User: The target is a DUF1311 domain-containing protein from Acinetobacter: MKKLMVTSSLLILGLQAAYADSKVSNQYTICMNKAGNTATMVQCLSNETARQDARLNKAYNGLISKQSKTRKQELQTAQRLWIKYRDANCKFYLDPNGGTIAQVKSANCVMNETLKRANELENLASL

The starting minibinder has 91 residues: SDDDEINKKIDSALALMVWKWSLFKLKVKYALADTDDDDEKKKIKSAAAKIAKKFIKEAEAAKKLIKNAEGMKTLIDFIADQKKGLAQLQQ

Computed backbone of the complex, before any changes:
């Protein structure tokens, strides 16, 4: 019994670390739990994308303010290419034969890609 | 049934309107962020406001298709978000 409790504590710490990598807002979770139709689900995802974009821009501005002119240009180039990648990649999720769920999948792709980029830029800004 | 099929088409159209509006908002945000020229920003905002008015007109017209209270509430809330976005462009 004592070994099992210690193992459970280690699993809880591991789960908390995994949760810390996911930074969706409580507002998104509440919105999706209440969503009664596809249009509302897409609105939930759109609102969370705006929140994650704000995280991204805060991290981007903090990182770019510390860079030389050349390094600013390199980061700007990378960011413009990332926007093009995200938009093209997530457009592929909008399957014309996929019905209303394809719209949700495409919106979810944009939200998740924006969240991942915000995380990446925050990590870079902390170095 | 025919009613179920019509409702699925209406739900799909509403979801597409919401998604197109969301992508438009992001496109405008990045276009404004990508220029330092105040005159170019004014041109972008003016063009975006004209497009936003078209989105709002389309969403207002969709009220004719909505037959239930939940769908109508969703559409009204969506139009309110669109009007907020238009007001920000006109500042």
């Amino acid at each position: 019994m004592k070994k099992l409790m210690v193992t459970s504590s280690l699993l809880i710490l591991g789960l908390q670390a995994a949760y810390a990598d996911s930074k969706v807002s409580n507002q998104y979770t509440i919105c999706m739990n209440k969503a009664g139709n596809t249009a509302t689900m897409v609105q939930c995802l759109s609102n969370e994308t705006a929140r994650q974009d704000a995280r991204l821009n805060k991290a981007y501005n903090g990182l770019i303010s510390k860079q030389s002119k050349t390094r600013k240009q390199e980061l700007q180039t990378a960011q413009r290419l990332w926007i093009k990648y995200r938009d093209a990649n997530c457009k592929f999720y909008l399957d014309p034969n996929g019905g209303t769920i394809a719209q949700v999948k495409s919106a979810n792709c944009v939200m998740n890609e924006t969240l991942k980029r915000a995380n990446e830029l925050e990590n870079l800004a902390s170095l | 049934s025919d009613d179920d099929e019509i409702n699925k088409k209406i739900d799909s159209a509403l979801a597409l309107m919401v998604w197109k509006w969301s992508l438009f908002k992001l496109k405008v945000k990045y276009a404004l962020a990508d220029t330092d020229d105040d005159d170019e920003k004014k041109k972008i905002k003016s063009a975006a406001a004209k497009i936003a008015k078209k989105f709002i007109k389309e969403a207002e017209a969709a009220k004719k298709l909505i037959k239930n209270a939940e769908g109508m509430k969703t559409l009204i809330d969506f139009i309110a978000d669109q009007k907020k976005g238009l007001a920000q462009l006109q500042q």

Where do they meet?

Advisor: At a mostly helical site. Binder helix 1 lays Ala15, Val18 and Trp19 against a target patch around Ala39, Val42 and Ala107, while its Lys29 and Asp34 form salt bridges with target Asp53 and Arg80. Helix 3 reaches target Thr40. All structures and binding changes here are computed, without confirmation by measurement.

User: With the start as our reference, what does Asp34Ala/Ile56Ser do?

Advisor: Binder Asp34 pairs with target Arg80; Ile56, in helix 2, has no stable target contact. Predicted affinity is lower, and no reliable pose emerges. Losing the salt bridge or loosening the binder's fold could each be responsible.

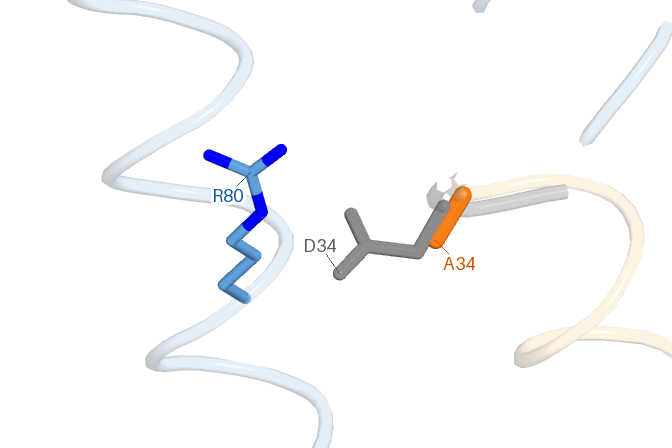
Asp34Ala overlaid on the earlier pose near target Arg80, with the old side chain gray, the new orange and target residues blue. Only one of the repeated predictions is pictured each time, with dashes for its possible hydrogen bonds; the description keeps to bonds found in a majority of the models.

User: And Val18Tyr?

Advisor: Binder Val18 rests against target Val42 and Gln43. The calculation disfavors this swap. The binder's placement becomes uncertain, perhaps because tyrosine is too bulky here.

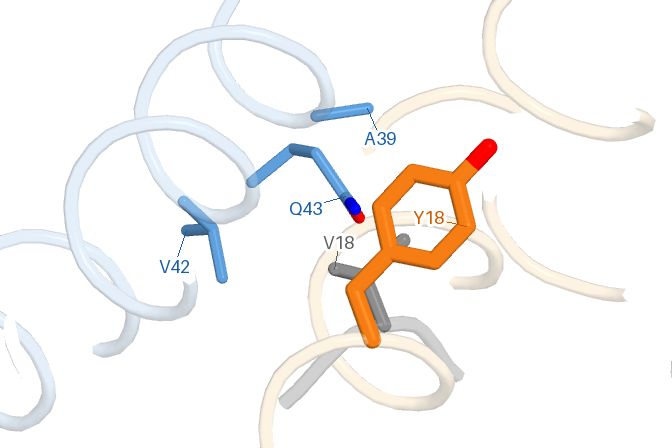
Val18Tyr with target Ala39, Val42 and Gln43.

User: What about Ser12Asp?

Advisor: Ser12, in binder helix 1, touches target Thr100. Predicted affinity is essentially unchanged. Aspartate adds a hydrogen bond to that residue's backbone, possibly offset by binder Asp11 losing its bonds to target Thr38.

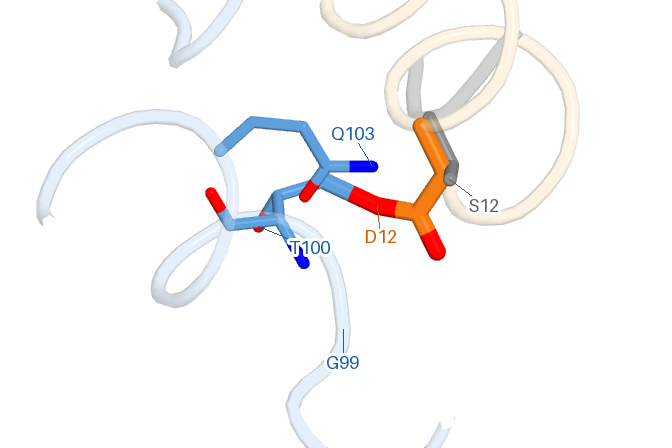
Ser12Asp with target Gly99, Thr100 and Gln103.

User: How does Gly71Leu fare?

Advisor: Gly71, in binder helix 3, makes no consistent target contact. The predicted effect is large and positive, so this becomes the reference. Leucine packs against target Asn37, and binder Leu14 now meets target Ala39. The added side chain probably fills empty space, and may also steady the helix.

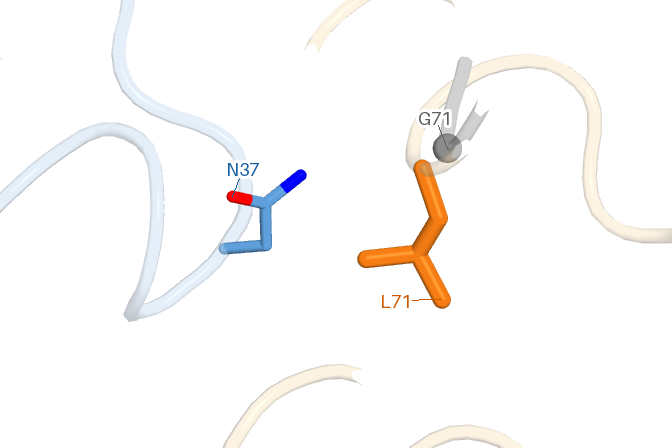
Gly71Leu beside target Asn37.

User: What happens with Trp19Leu?

Advisor: Binder Trp19 covers target Val42, Ser106, Ala107 and Val110. Predicted affinity is higher, and the swap is kept. Leucine lies against target Leu94 and Ala107, suggesting that a smaller hydrophobic group fits this patch more comfortably.

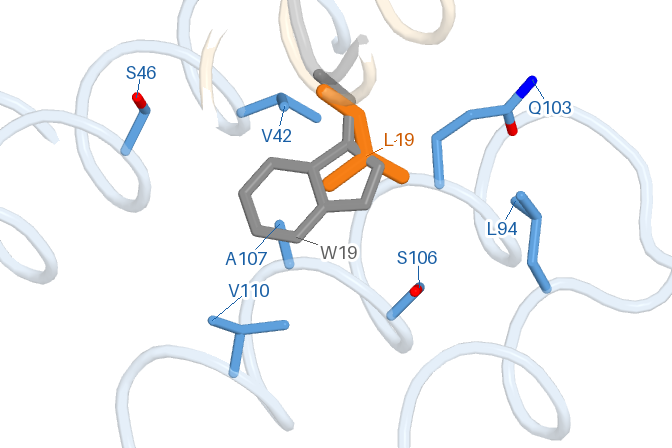
Trp19Leu with target Val42, Leu94, Ser106, Ala107 and Val110.

User: And Leu16Pro/Ala62Leu?

Advisor: Binder Leu16 touches target Gln103; Ala62, in helix 2, has no regular target partner. The pair is favored by the calculation and joins the reference. Proline still meets Gln103, Leu62 stays off the interface, and binder Ala15 and Leu19 gain packing with target Thr100 and Gln103, respectively. Proline usually strains helices but might reshape this one usefully, or Leu62 might improve internal packing. Neither can be credited alone.

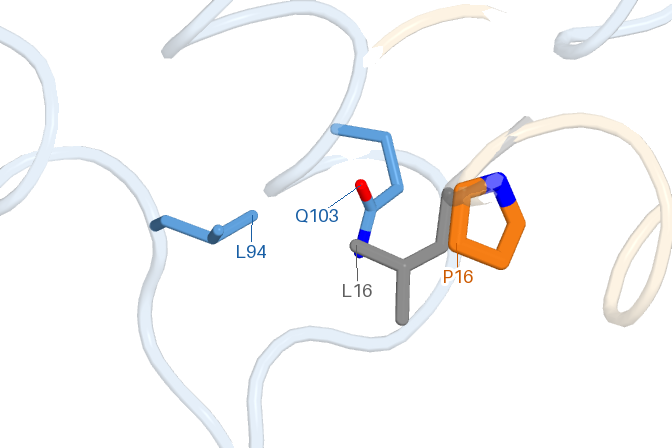
Leu16Pro with target Leu94 and Gln103.

User: What does Asp77Ser do?

Advisor: Asp77, in binder helix 3, only grazes target Gln43. The predicted effect is neutral, leaving the reference in place. Serine is equally peripheral, and binder Glu70 loses its hydrogen bond to target Thr40 without apparent cost.

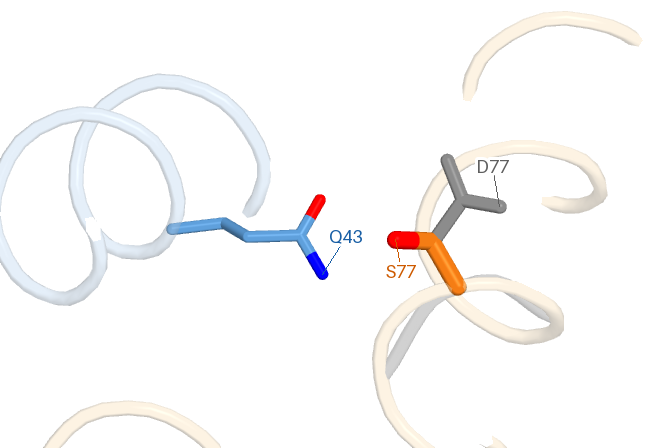
Asp77Ser near target Gln43.

User: And reversing the charge, with Asp77Lys?

Advisor: This replaces the same aspartate on the fringe of target Gln43. Predicted affinity holds level. Lysine also makes little contact, so charge here seems unimportant.

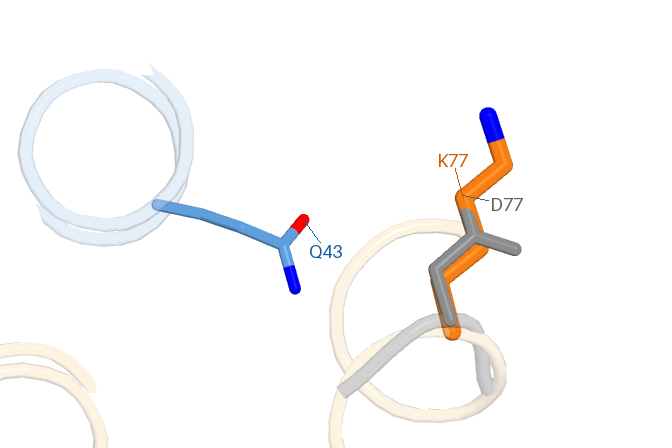
Asp77Lys near target Gln43.

User: How about Ala15Leu/Glu70Trp?

Advisor: Binder Ala15 nestles against target Ala39, Thr100 and Gln103. Glu70, in helix 3, hydrogen-bonds to target Asn37, Thr40 and the Gly36 backbone. This step is strongly disfavored by the calculation. Without a dependable pose, crowding and lost hydrogen bonds are both plausible causes.

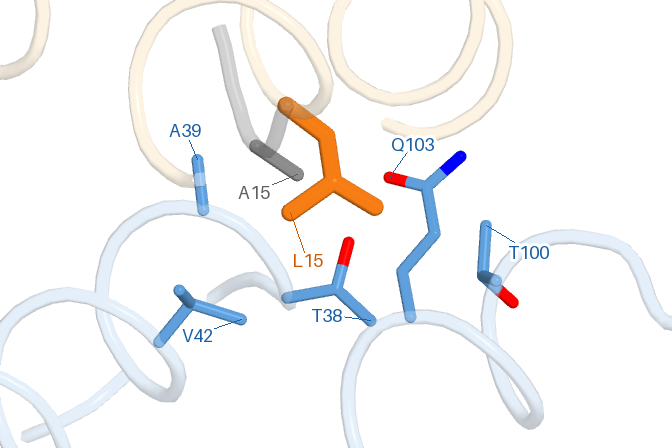
Ala15Leu with target Ala39, Thr100 and Gln103.

User: What about Asn68Tyr?

Advisor: Asn68, in a binder loop, brushes target Asn37. Predicted affinity is much lower. Tyrosine finds no lasting contact, and binder Glu70 and Thr74 lose hydrogen bonds to target Thr40 and Gln43. Asparagine may support a loop shape that positions helix 3.

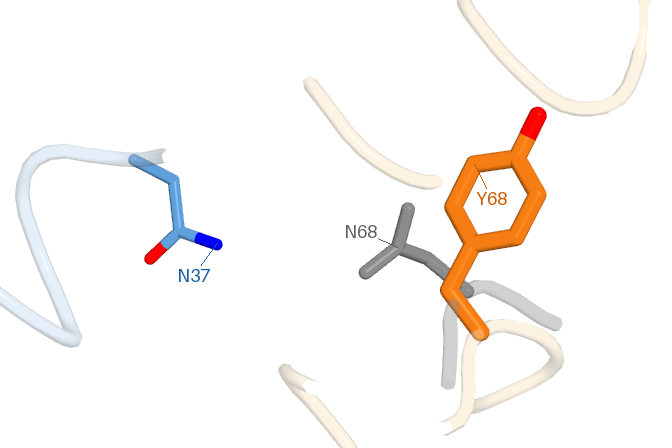
Asn68Tyr near target Asn37.

User: And Phe78Lys?

Advisor: Phe78, in binder helix 3, scarcely reaches target Gln43. The calculation shows no clear preference, so phenylalanine stays. Lysine is similarly marginal, suggesting that the ring contributes little.

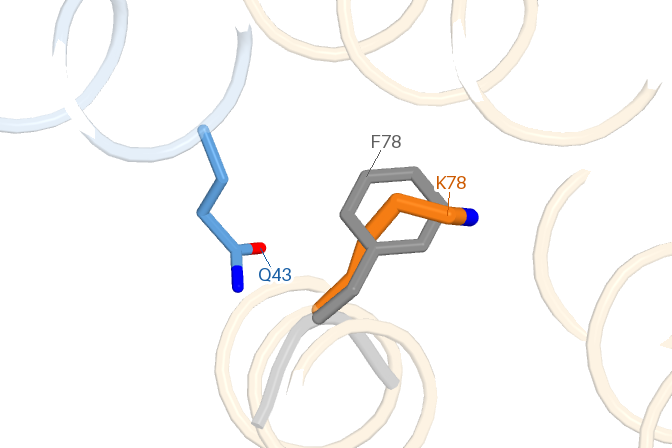
Phe78Lys near target Gln43.

User: What comes of Glu70Asp/Thr74Asn?

Advisor: Binder Glu70 bonds to target Gly36, Asn37 and Thr40. Thr74, a turn along helix 3, hydrogen-bonds to target Thr40 and meets Gln43 through packing and a backbone hydrogen bond. The predicted effect is negative. Asp70 disengages, Asn74 keeps only the Thr40 bond, and binder Leu71 loses its packing on target Asn37. Aspartate's shorter reach or asparagine's different shape could be the cause.

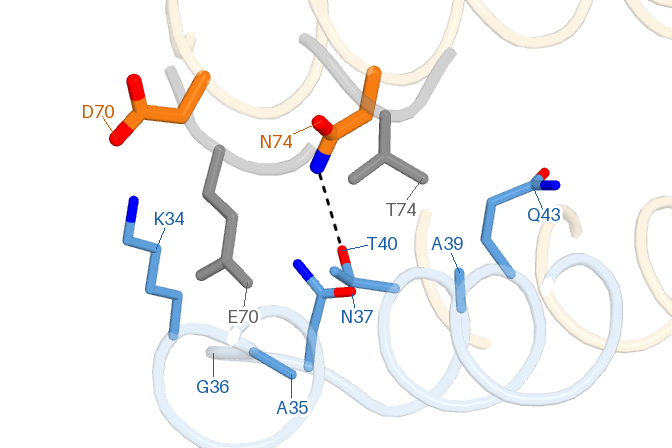
Glu70Asp/Thr74Asn with target Gly36, Asn37, Thr40 and Gln43.

User: And Thr74Asn alone?

Advisor: Binder Thr74 again starts against target Thr40 and Gln43. Predicted affinity is lower. Asparagine loses Gln43, and binder Glu70 gives up its bonds to target Asn37 and Thr40. Threonine's branched shape probably helps seat the helix. This swap could account for the previous step, leaving any cost of Glu70Asp unclear.

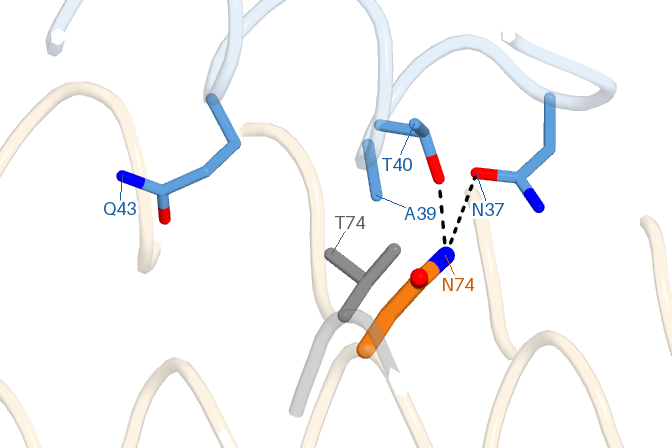
Thr74Asn with target Asn37, Thr40 and Gln43.

User: How does Pro16His/Phe78Ser fare?

Advisor: Binder Pro16 packs against target Gln103, while Phe78 skims target Gln43. Predicted affinity is about the same, and the reference stands. Both new residues touch those partners only lightly. Proline therefore seems dispensable, unless the swaps offset each other.

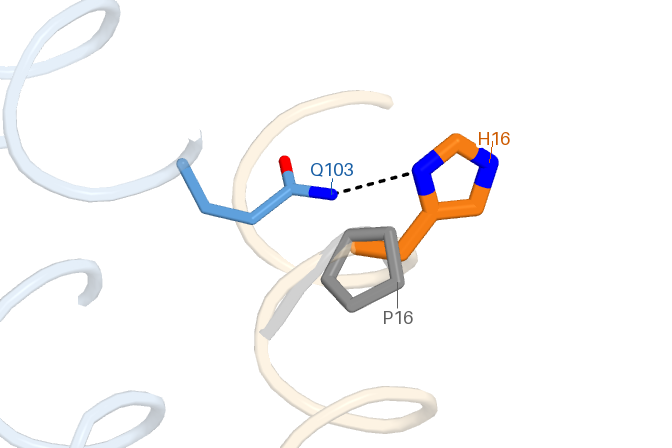
Pro16His beside target Gln103.

User: What about Ala15Leu alone?

Advisor: Binder Ala15 sits among target Ala39, Thr100 and Gln103. The predicted effect is strongly negative, with no trustworthy pose. Leucine probably overfills the space. It suffices for a loss like that of Ala15Leu/Glu70Trp, so the tryptophan's effect remains unknown.

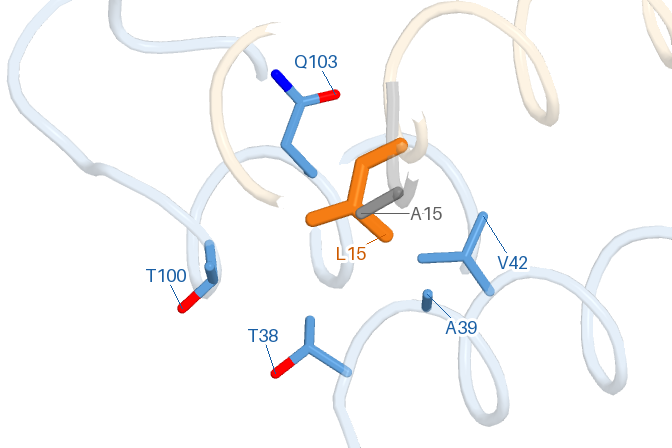
Ala15Leu among target Thr38, Ala39, Val42, Thr100 and Gln103.

User: And Leu71Val/Phe78Gln?

Advisor: Binder Leu71 leans on target Asn37, and Phe78 lies at the edge of target Gln43. The calculation strongly disfavors the pair. Valine hardly reaches Asn37, Gln78 stays peripheral, and binder Asp11 loses some contact with target Thr38. Since position 78 tolerates other swaps, the shorter valine is the likelier cause, though it is not isolated.

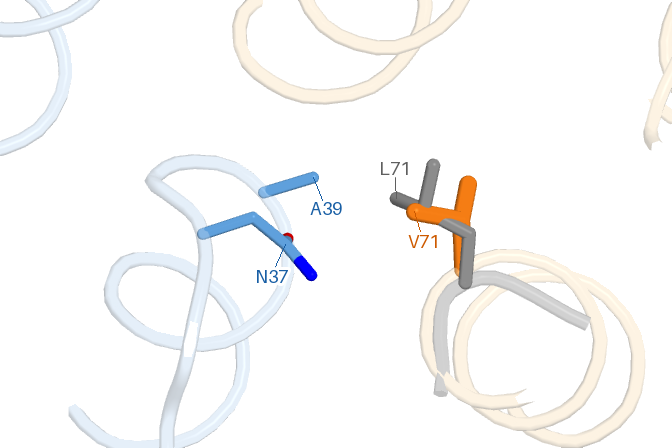
Leu71Val with target Asn37 and Ala39.

User: What does Ala15Phe do?

Advisor: It replaces the binder methyl group facing target Ala39, Thr100 and Gln103. Predicted affinity is far lower. The binder cannot be placed with confidence; as with leucine, the side chain is probably too large.

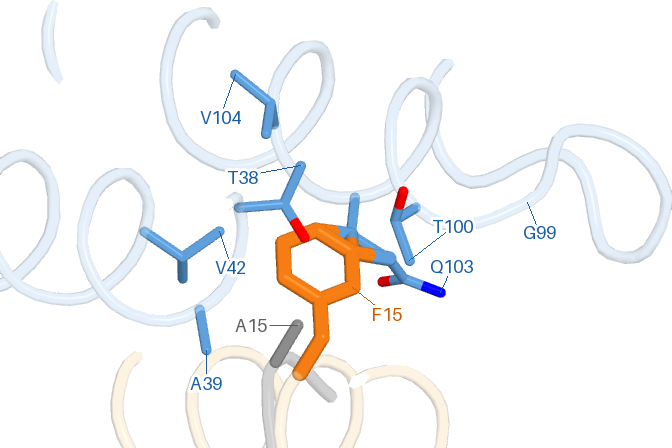
Ala15Phe with target Ala39, Val42, Thr100 and Gln103.

User: Which design ranks best overall?

Advisor: The one carrying Leu16Pro/Trp19Leu/Ala62Leu/Gly71Leu: SDDDEINKKIDSALAPMVLKWSLFKLKVKYALADTDDDDEKKKIKSAAAKIAKKFIKEAEALKKLIKNAELMKTLIDFIADQKKGLAQLQQ

Its predicted affinity is much higher than the start's, and its interface is modelled with confidence.

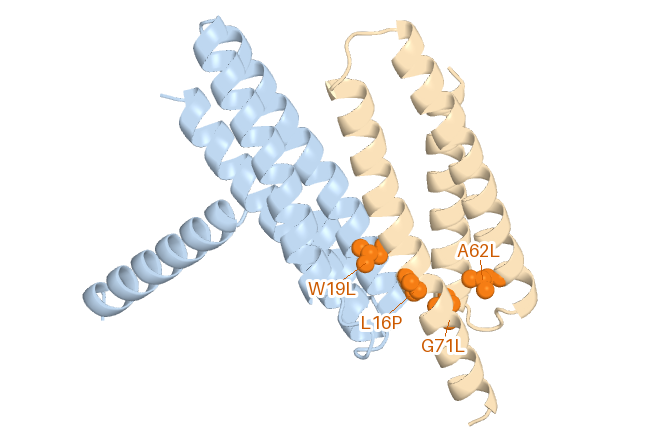
The final complex, with the target pale blue, the binder pale orange and the changed side chains as orange spheres.

User: What does this target want from a binder?

Advisor: The predictions favor carefully sized hydrophobic side chains on binder helix 1: alanine at 15 against target Ala39, Thr100 and Gln103, valine at 18 against target Val42, and leucine over tryptophan at 19, near target Leu94 and Ala107. Polar contacts flank them, from binder Asp11, Ser22, Lys29, Tyr30 and Asp34 to target Thr38, Ser46, Asp53, Asn57 and Arg80, respectively, though none is probed alone.

On binder helix 3, they favor leucine at 71 against target Asn37 and threonine at 74 against target Thr40 and Gln43, with Asn68 in the preceding binder loop. Binder Glu70 supplies hydrogen bonds of uncertain value, while positions 77 and 78 tolerate variety. The calculations argue against bulky residues at 15 and 18, tyrosine at 68, asparagine at 74, and glycine or probably valine at 71.